Substitutions in a nanobody designed against Mth938 domain-containing protein

The target was Mth938 domain-containing protein.

Target sequence: MTSPEIASLSWGQMKVKGSNTTYKDCKVWPGGSRTWDWRETGTEHSPGVQPADVKEVVEKGVQTLVIGRGMSEALKVPSSTVEYLKKHGIDVRVLQTEQAVKEYNALVAQGVRVGGVFHSTC

Starting nanobody, numbered sequentially along its chain: EVQLVESGGGLVQPGGSLTLSCAASGFTFSNYEMAWYRQAPGKKRELVAGISDDGSASYMDSVKGRFTISRDNAKNSVYLQMNSLRAEDTAVYYCAAVDAYSSDPLIYWGQGTLVTVSS

Structure prediction before any mutation:
Amino acid sequence: MTSPEIASLSWGQMKVKGSNTTYKDCKVWPGGSRTWDWRETGTEHSPGVQPADVKEVVEKGVQTLVIGRGMSEALKVPSSTVEYLKKHGIDVRVLQTEQAVKEYNALVAQGVRVGGVFHSTC
Amino acid sequence: EVQLVESGGGLVQPGGSLTLSCAASGFTFSNYEMAWYRQAPGKKRELVAGISDDGSASYMDSVKGRFTISRDNAKNSVYLQMNSLRAEDTAVYYCAAVDAYSSDPLIYWGQGTLVTVSS
């Protein structure tokens, strides 16, 4: 299964190619996507993205995981989450969400098994 | 019923200042991310400044150092302090709100307030 392209991004709205869902916050992996619901893990902008937020994507089998930390970069990514990903052998890219989407789609075009979690508001 | 009501727009000379206000009702204000957008004639609506539910603020490059977004959760209000105004800041300014904790991509919009920067 291949990583789906992110079809569009604007503040508060993302679309993933092959999905009928418009996302505010989105998880993406080879073969799928779904809503990234912060209430499932208790995530807030600070201290930020937790290992639990990325675990589902890791378990789908990815080489690279892209984190979009918000259009305003308000979402923190603590070192514990980065180290969790490195421990699993995953190349992690933490970027402002517009840049994160560009990087993610470039990796899709290269045939990399890339996943991601993207925050489309602040 | 969700309502966002902007005020404070007007005509101002270059180098002048204005404060925009947005009064919010119909939702738990402290759970919402708030933003100011603007739309000049013939241009796409663009994000000017955003403020998260925890108060973290960010700005588009052209307004950094001149504009300040703030919120007062006790008054259910968000503000945009605009200093050192320039002609290119002329636009209709819109307040926007998104539930920080909902997965719903619904954006609430105000009606807009006009800012004209002209000599």

All structures and binding outcomes were computed predictions rather than measurements.

1. The first candidate changed the binder's S to M at position 52 and S to N at 58 in CDR2, and A to W at 96 in CDR3. These substitutions likely disfavored complex formation strongly. S58 had hydrogen-bonded to target S72, while S52 had grazed target H45 and C122, and A96 target W11. Added bulk may have crowded the interface, but no reliable complex was obtained to show this.

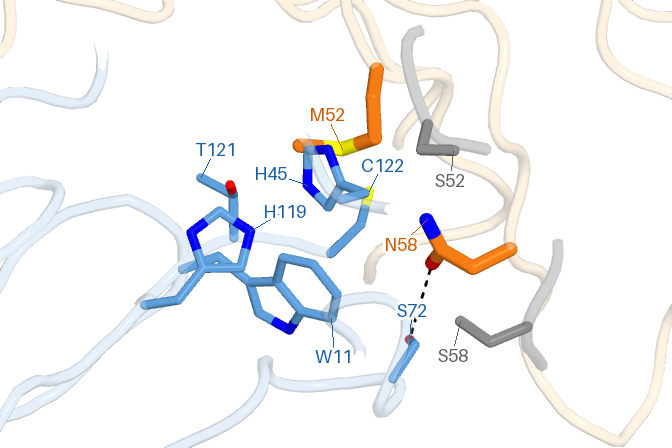
S to N at 58 and S to M at 52, with old side chains gray, new ones orange, and target residues including H45, S72 and C122 blue. Here and below, any dashes link polar atoms that lie close in one sampled model; the description keeps to bonds found in a majority of the models.

2. With I to Y at position 51, S to L at 58 and V to Y at 98, the binder was predicted to bind far more loosely than the starting design. V98 in CDR3 had nestled against target W11, K24 and T121, where a tyrosine ring may not have fitted. The candidate could not be placed with confidence, leaving the cause uncertain.

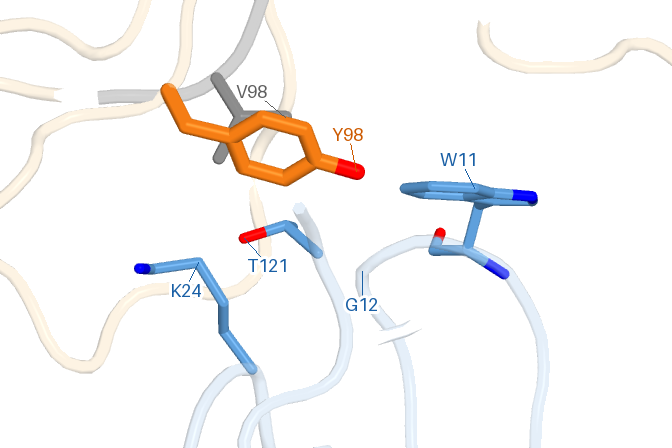
V to Y at 98, with target W11, K24 and T121.

3. Changing S to R at position 52, Y to Q at 101 and S to E at 102 appeared to leave predicted affinity far lower. Y101 had lacked a consistent contact, and S102 had bonded to target K24 through its backbone. No dependable binding arrangement emerged, so the effects of the new charges could not be traced.

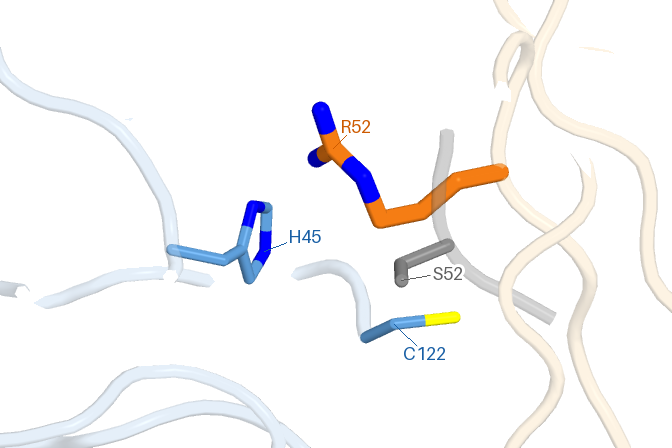
S to R at 52, with target H45 and C122.

4. Carrying E to D at position 33 in CDR1, S to F at 58 and P to A at 105, the candidate was probably a much stronger binder, and it became the working design. In a shifted pose, the shorter D33 gave up a hydrogen bond to target H45, kept one to T121 and formed a salt bridge with K24. F58 traded serine's hydrogen bond for packing against target W11 and M71, nonpolar partners suited to an aromatic ring. A105 made a main-chain hydrogen bond with target T22, and the binder's S52 and D54 gained bonds to target C122 and H45, respectively. No single substitution could be credited.

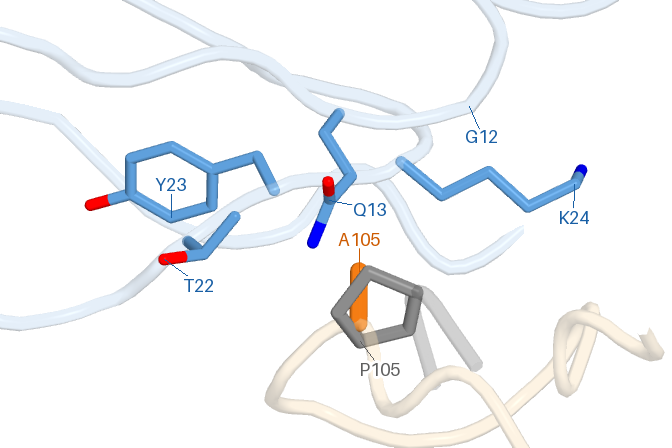
P to A at 105, with target Q13, T22 and K24.

5. Much weaker binding was computed for S to N at position 52 with Y to D at 101. N52 still touched target C122 but lacked serine's hydrogen bond to its backbone. D101 lost tyrosine's packing and backbone bond with target R39, and formed no salt bridge despite its complementary charge. The binder also moved, separating its D33 from target K24.

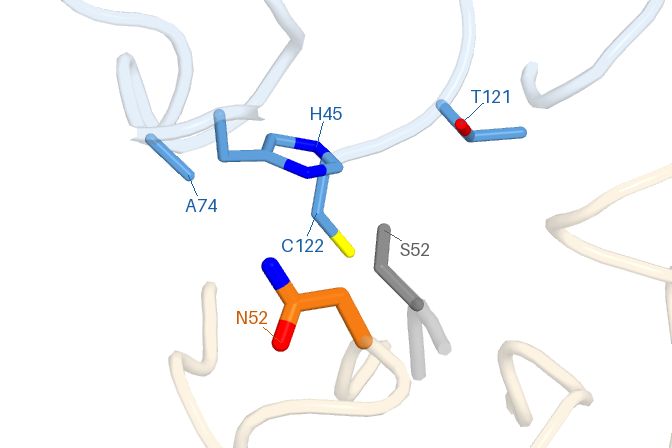
S to N at 52, with target H45, T121 and C122.

6. Substituting S to V at position 52, Y to E at 101 and S to Q at 103 likely hindered complex formation severely. Valine had no hydroxyl to bond with the backbone of target C122, and glutamate no ring to lay against target R39. S103 had made a backbone bond to target T35. Any losses remained conjectural because the new complex was poorly defined.

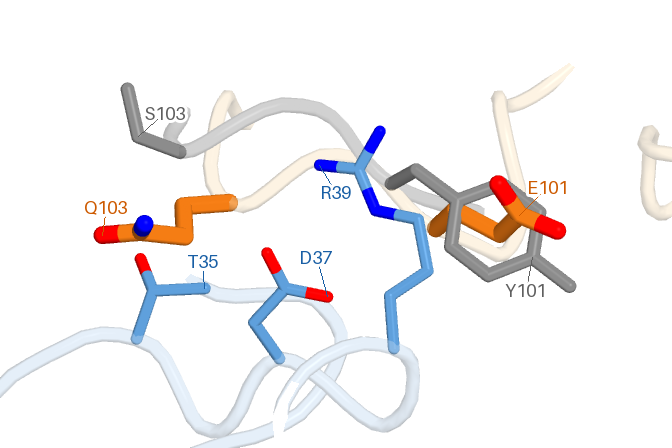
S to Q at 103 and Y to E at 101, overlaid on the earlier pose with target T35, D37 and R39.

7. Once S to T at position 52, A to L at 100 and Y to F at 101 were introduced, the binder was expected to hold the target far more loosely. A100 had only brushed target K24 and D25. Although the other two substitutions preserved a hydroxyl and an aromatic ring, no trustworthy pose resulted, and the earlier contacts did not explain why.

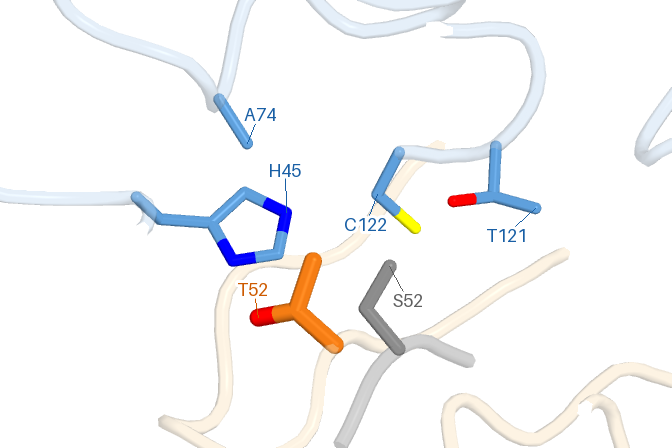
S to T at 52, with target H45, A74 and C122.

8. It seemed that D to E at position 54 and A back to P at 105 left predicted affinity higher, and both were carried forward. E54 lost the hydrogen bond to target H45. P105, lacking an amide hydrogen, lost the main-chain bond to target T22 but still rested on T22 and K24. As the pose shifted, the binder's Y37 met target W11, its D33 met target C122, and its S56 bonded to target S72. These gains may have outweighed the losses, which included the D33 salt bridge and the S52 hydrogen bond.

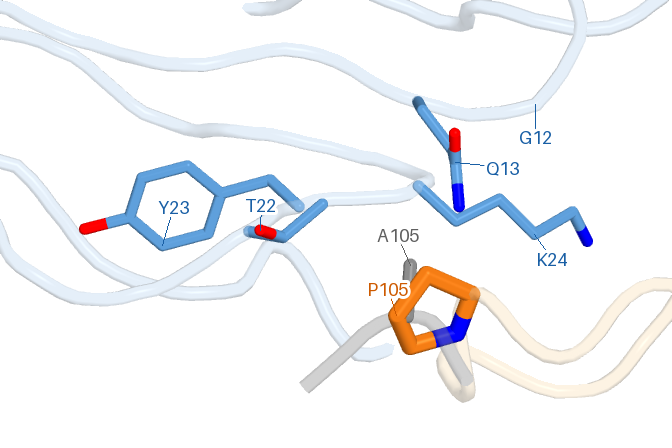
A to P at 105, with target Q13, T22 and K24.

9. With S to G at position 56 and V to A at 98, the candidate was probably a weaker binder than the working design. Glycine removed the hydrogen bond to target S72. Alanine reached only target W11, whereas valine had also covered K24 and T121. New bonds from the binder's S103 to target D25 and W36 apparently did not compensate.

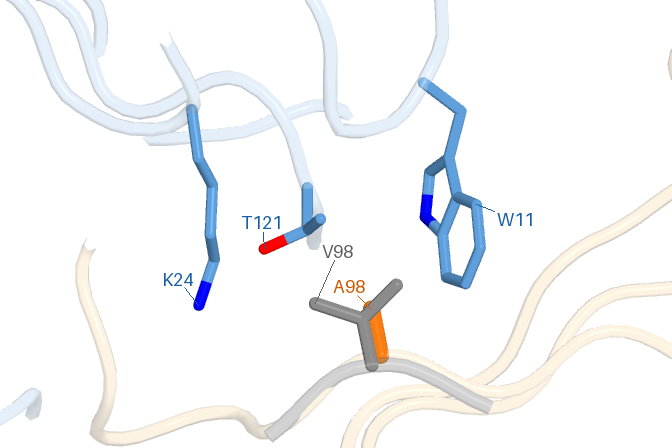
V to A at 98, with target W11, K24 and T121.

10. For I to V at position 51, E to L at 54 and D to E at 99, computed binding was much weaker. The first two positions lost only marginal contacts. The binder shifted, however, and its residues 99 and 102 both lost backbone bonds to target K24. Recovery of the D33 salt bridge to that lysine seemed a poor exchange for the grip of CDR3.

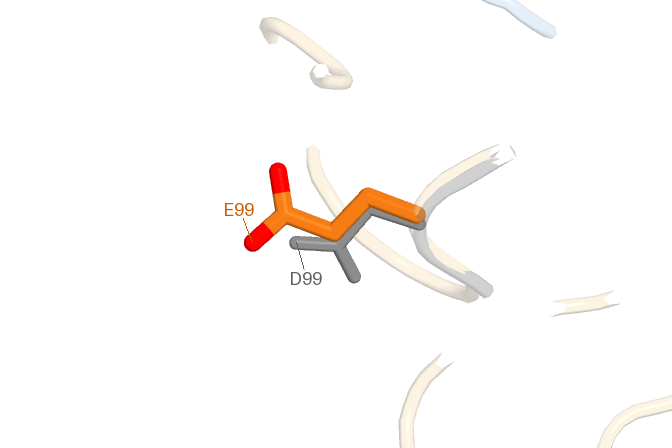
D to E at 99, with the old binder overlaid on the new pose and no target residue near enough to draw.

11. Changing S to T at position 56, F to V at 58 and Y to S at 101 likely disfavored complex formation by a wide margin. T56 did not reproduce the hydrogen bond to target S72. V58 retained target M71 and S72 but lost W11 and C122, suggesting that a small hydrophobic group could not span this patch. Position 101 lost only a glancing contact with target K24.

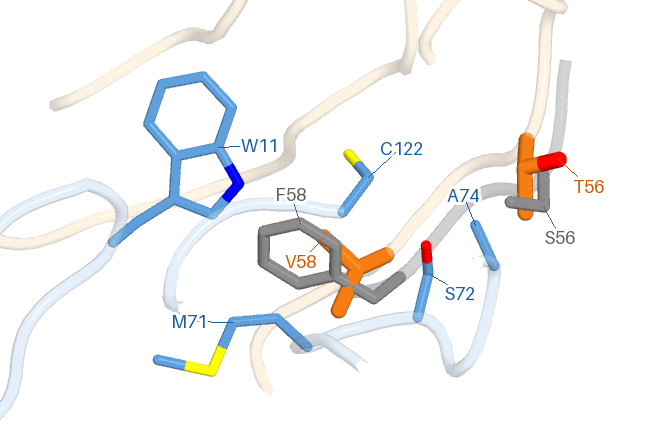
F to V at 58 and S to T at 56, with target W11, M71, S72 and C122.

12. With D to E at position 33 and Y to F at 101, the binder was predicted to bind about as before, and the working design was retained. The longer E33 kept the hydrogen bond to target T121 and added bonds to W11 and the C122 backbone, while the binder's V98 lost contact with target T121. F101, like tyrosine, merely skimmed target K24. Extra hydrogen bonds thus brought no evident net benefit.

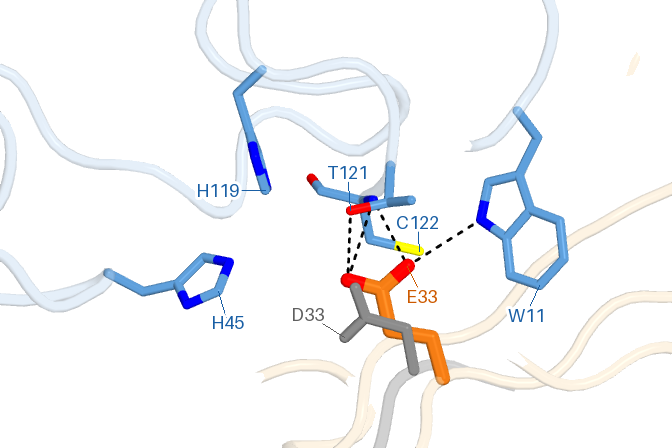
D to E at 33, with target W11, T121 and C122.

13. Together, S to G at position 56, V to N at 98 and L to E at 106 appeared to leave modelled affinity far lower. They removed the hydroxyl facing target S72 and put a polar amide where valine had lain against target W11. L106 had made no lasting contact. Without a credible complex, their contributions could not be separated.

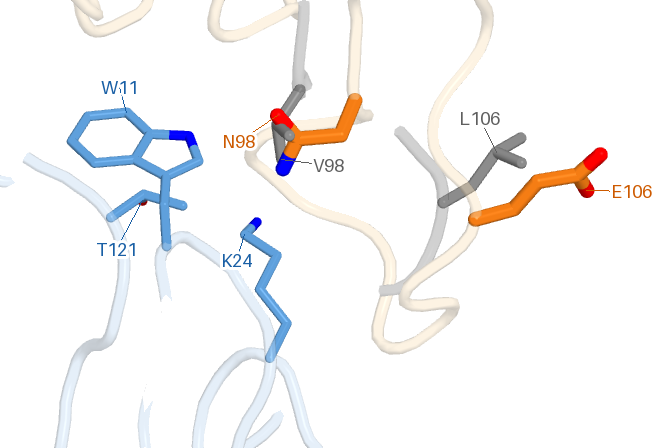
V to N at 98 and L to E at 106, with target W11, K24 and T121.

14. Carrying S to G at position 56, V to D at 98 and L to E at 106, the candidate was probably a far weaker binder than the working design. D98 formed a salt bridge with target K24 and a hydrogen bond with T121. Yet in the altered pose, binder residues 99 and 100 lost their backbone bonds to target K24, D33 its bond to target T121, and position 56 its bond to target S72. The new carboxylate may have competed with existing interactions.

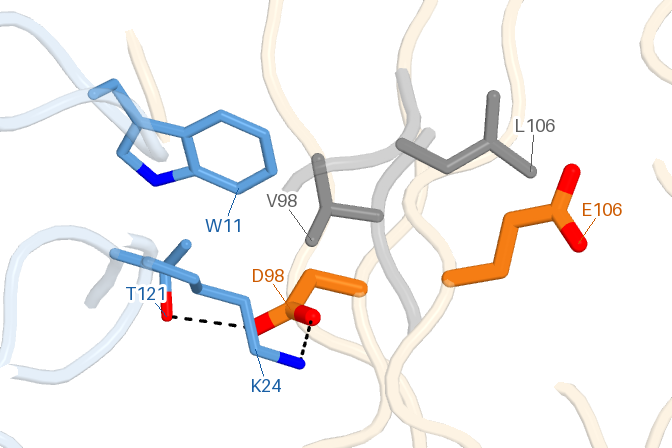
V to D at 98 and L to E at 106, with target W11, K24 and T121.

15. Weaker binding was computed for S to V at position 56 with S to F at 103. F103 extended serine's contact with target D37 to T35 and R39, while V56 forfeited the hydrogen bond to target S72. Laying a nonpolar ring over these polar residues may have offered too little in return.

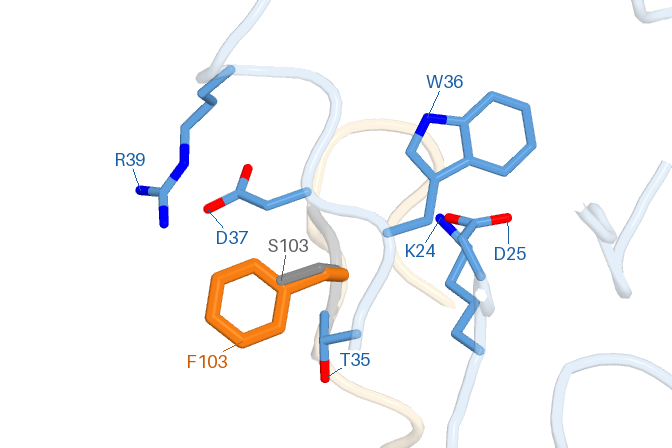
S to F at 103, with target T35, D37 and R39.

16. Substituting S to A at position 56, A to I at 100 and S to A at 103 likely favored complex formation strongly, and all three entered the working design. A56 bonded to target S72 through its backbone and touched A74, so the serine hydroxyl appeared dispensable. I100 kept the backbone bond to target K24, and its larger hydrophobic side chain reached the rings of target W38 and H45. A103 stayed against target D37. The binder's D33 and D53 also gained bonds to target C122 and H45, respectively. The added packing plausibly helped, although no substitution was tested alone.

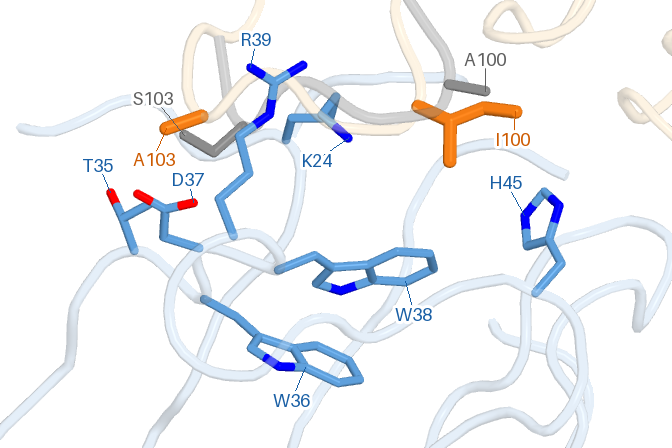
A to I at 100 and S to A at 103, with target K24, D37, W38 and H45.

17. With F to I at position 58 and Y to R at 101, the binder was predicted to bind more loosely. I58 kept target M71 and S72 but, like valine earlier, missed W11. In the working design, Y101 had lain across target W38, R39 and E44, with a backbone bond to R39. R101 replaced these contacts with a salt bridge to target E44, which apparently did not offset the loss of both rings.

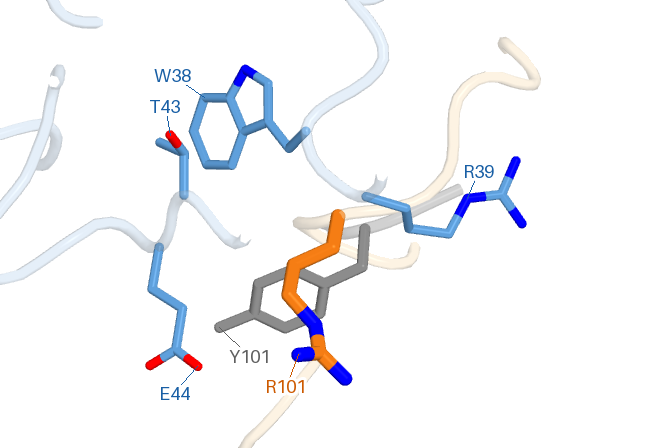
Y to R at 101, with target W38, R39 and E44.

Candidate 16 was the best design overall, with a confidently modelled interface and far stronger predicted binding than the start. It carried E to D at position 33, D to E at 54, S to A at 56, S to F at 58, A to I at 100 and S to A at 103.

Final sequence: EVQLVESGGGLVQPGGSLTLSCAASGFTFSNYDMAWYRQAPGKKRELVAGISDEGAAFYMDSVKGRFTISRDNAKNSVYLQMNSLRAEDTAVYYCAAVDIYSADPLIYWGQGTLVTVSS

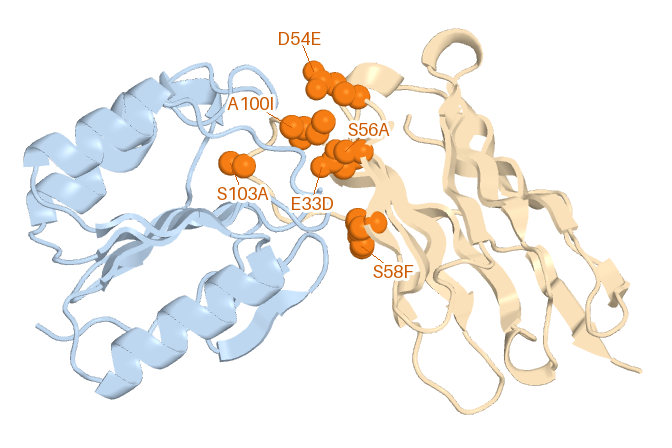
The final complex, with the target pale blue, the binder pale orange and side chains that differ from the start as orange spheres.

Although substitutions were always made in groups, the predictions favored a recognizable set of features. Target W11 was best covered by nonpolar and aromatic binder residues: A35, Y37, L47, a compact V98, and F58, whose ring also reached target M71. Target K24 was held by backbone bonds from binder positions 99, 100 and 102, with P105 alongside. The best design also placed a branched hydrophobic residue at 100 against target W38 and H45, an aromatic ring at 101 over target R39, an acid at 33 bonded to target T121, and small residues at 52, 56 and 103.

The predictions disfavored every combination that replaced the binder's S52 or V98, exchanged F58 for an aliphatic residue, removed the ring at 101, or put glycine, threonine or valine at 56. They also argued against gaining a salt bridge at the expense of aromatic packing or the backbone bonds to target K24.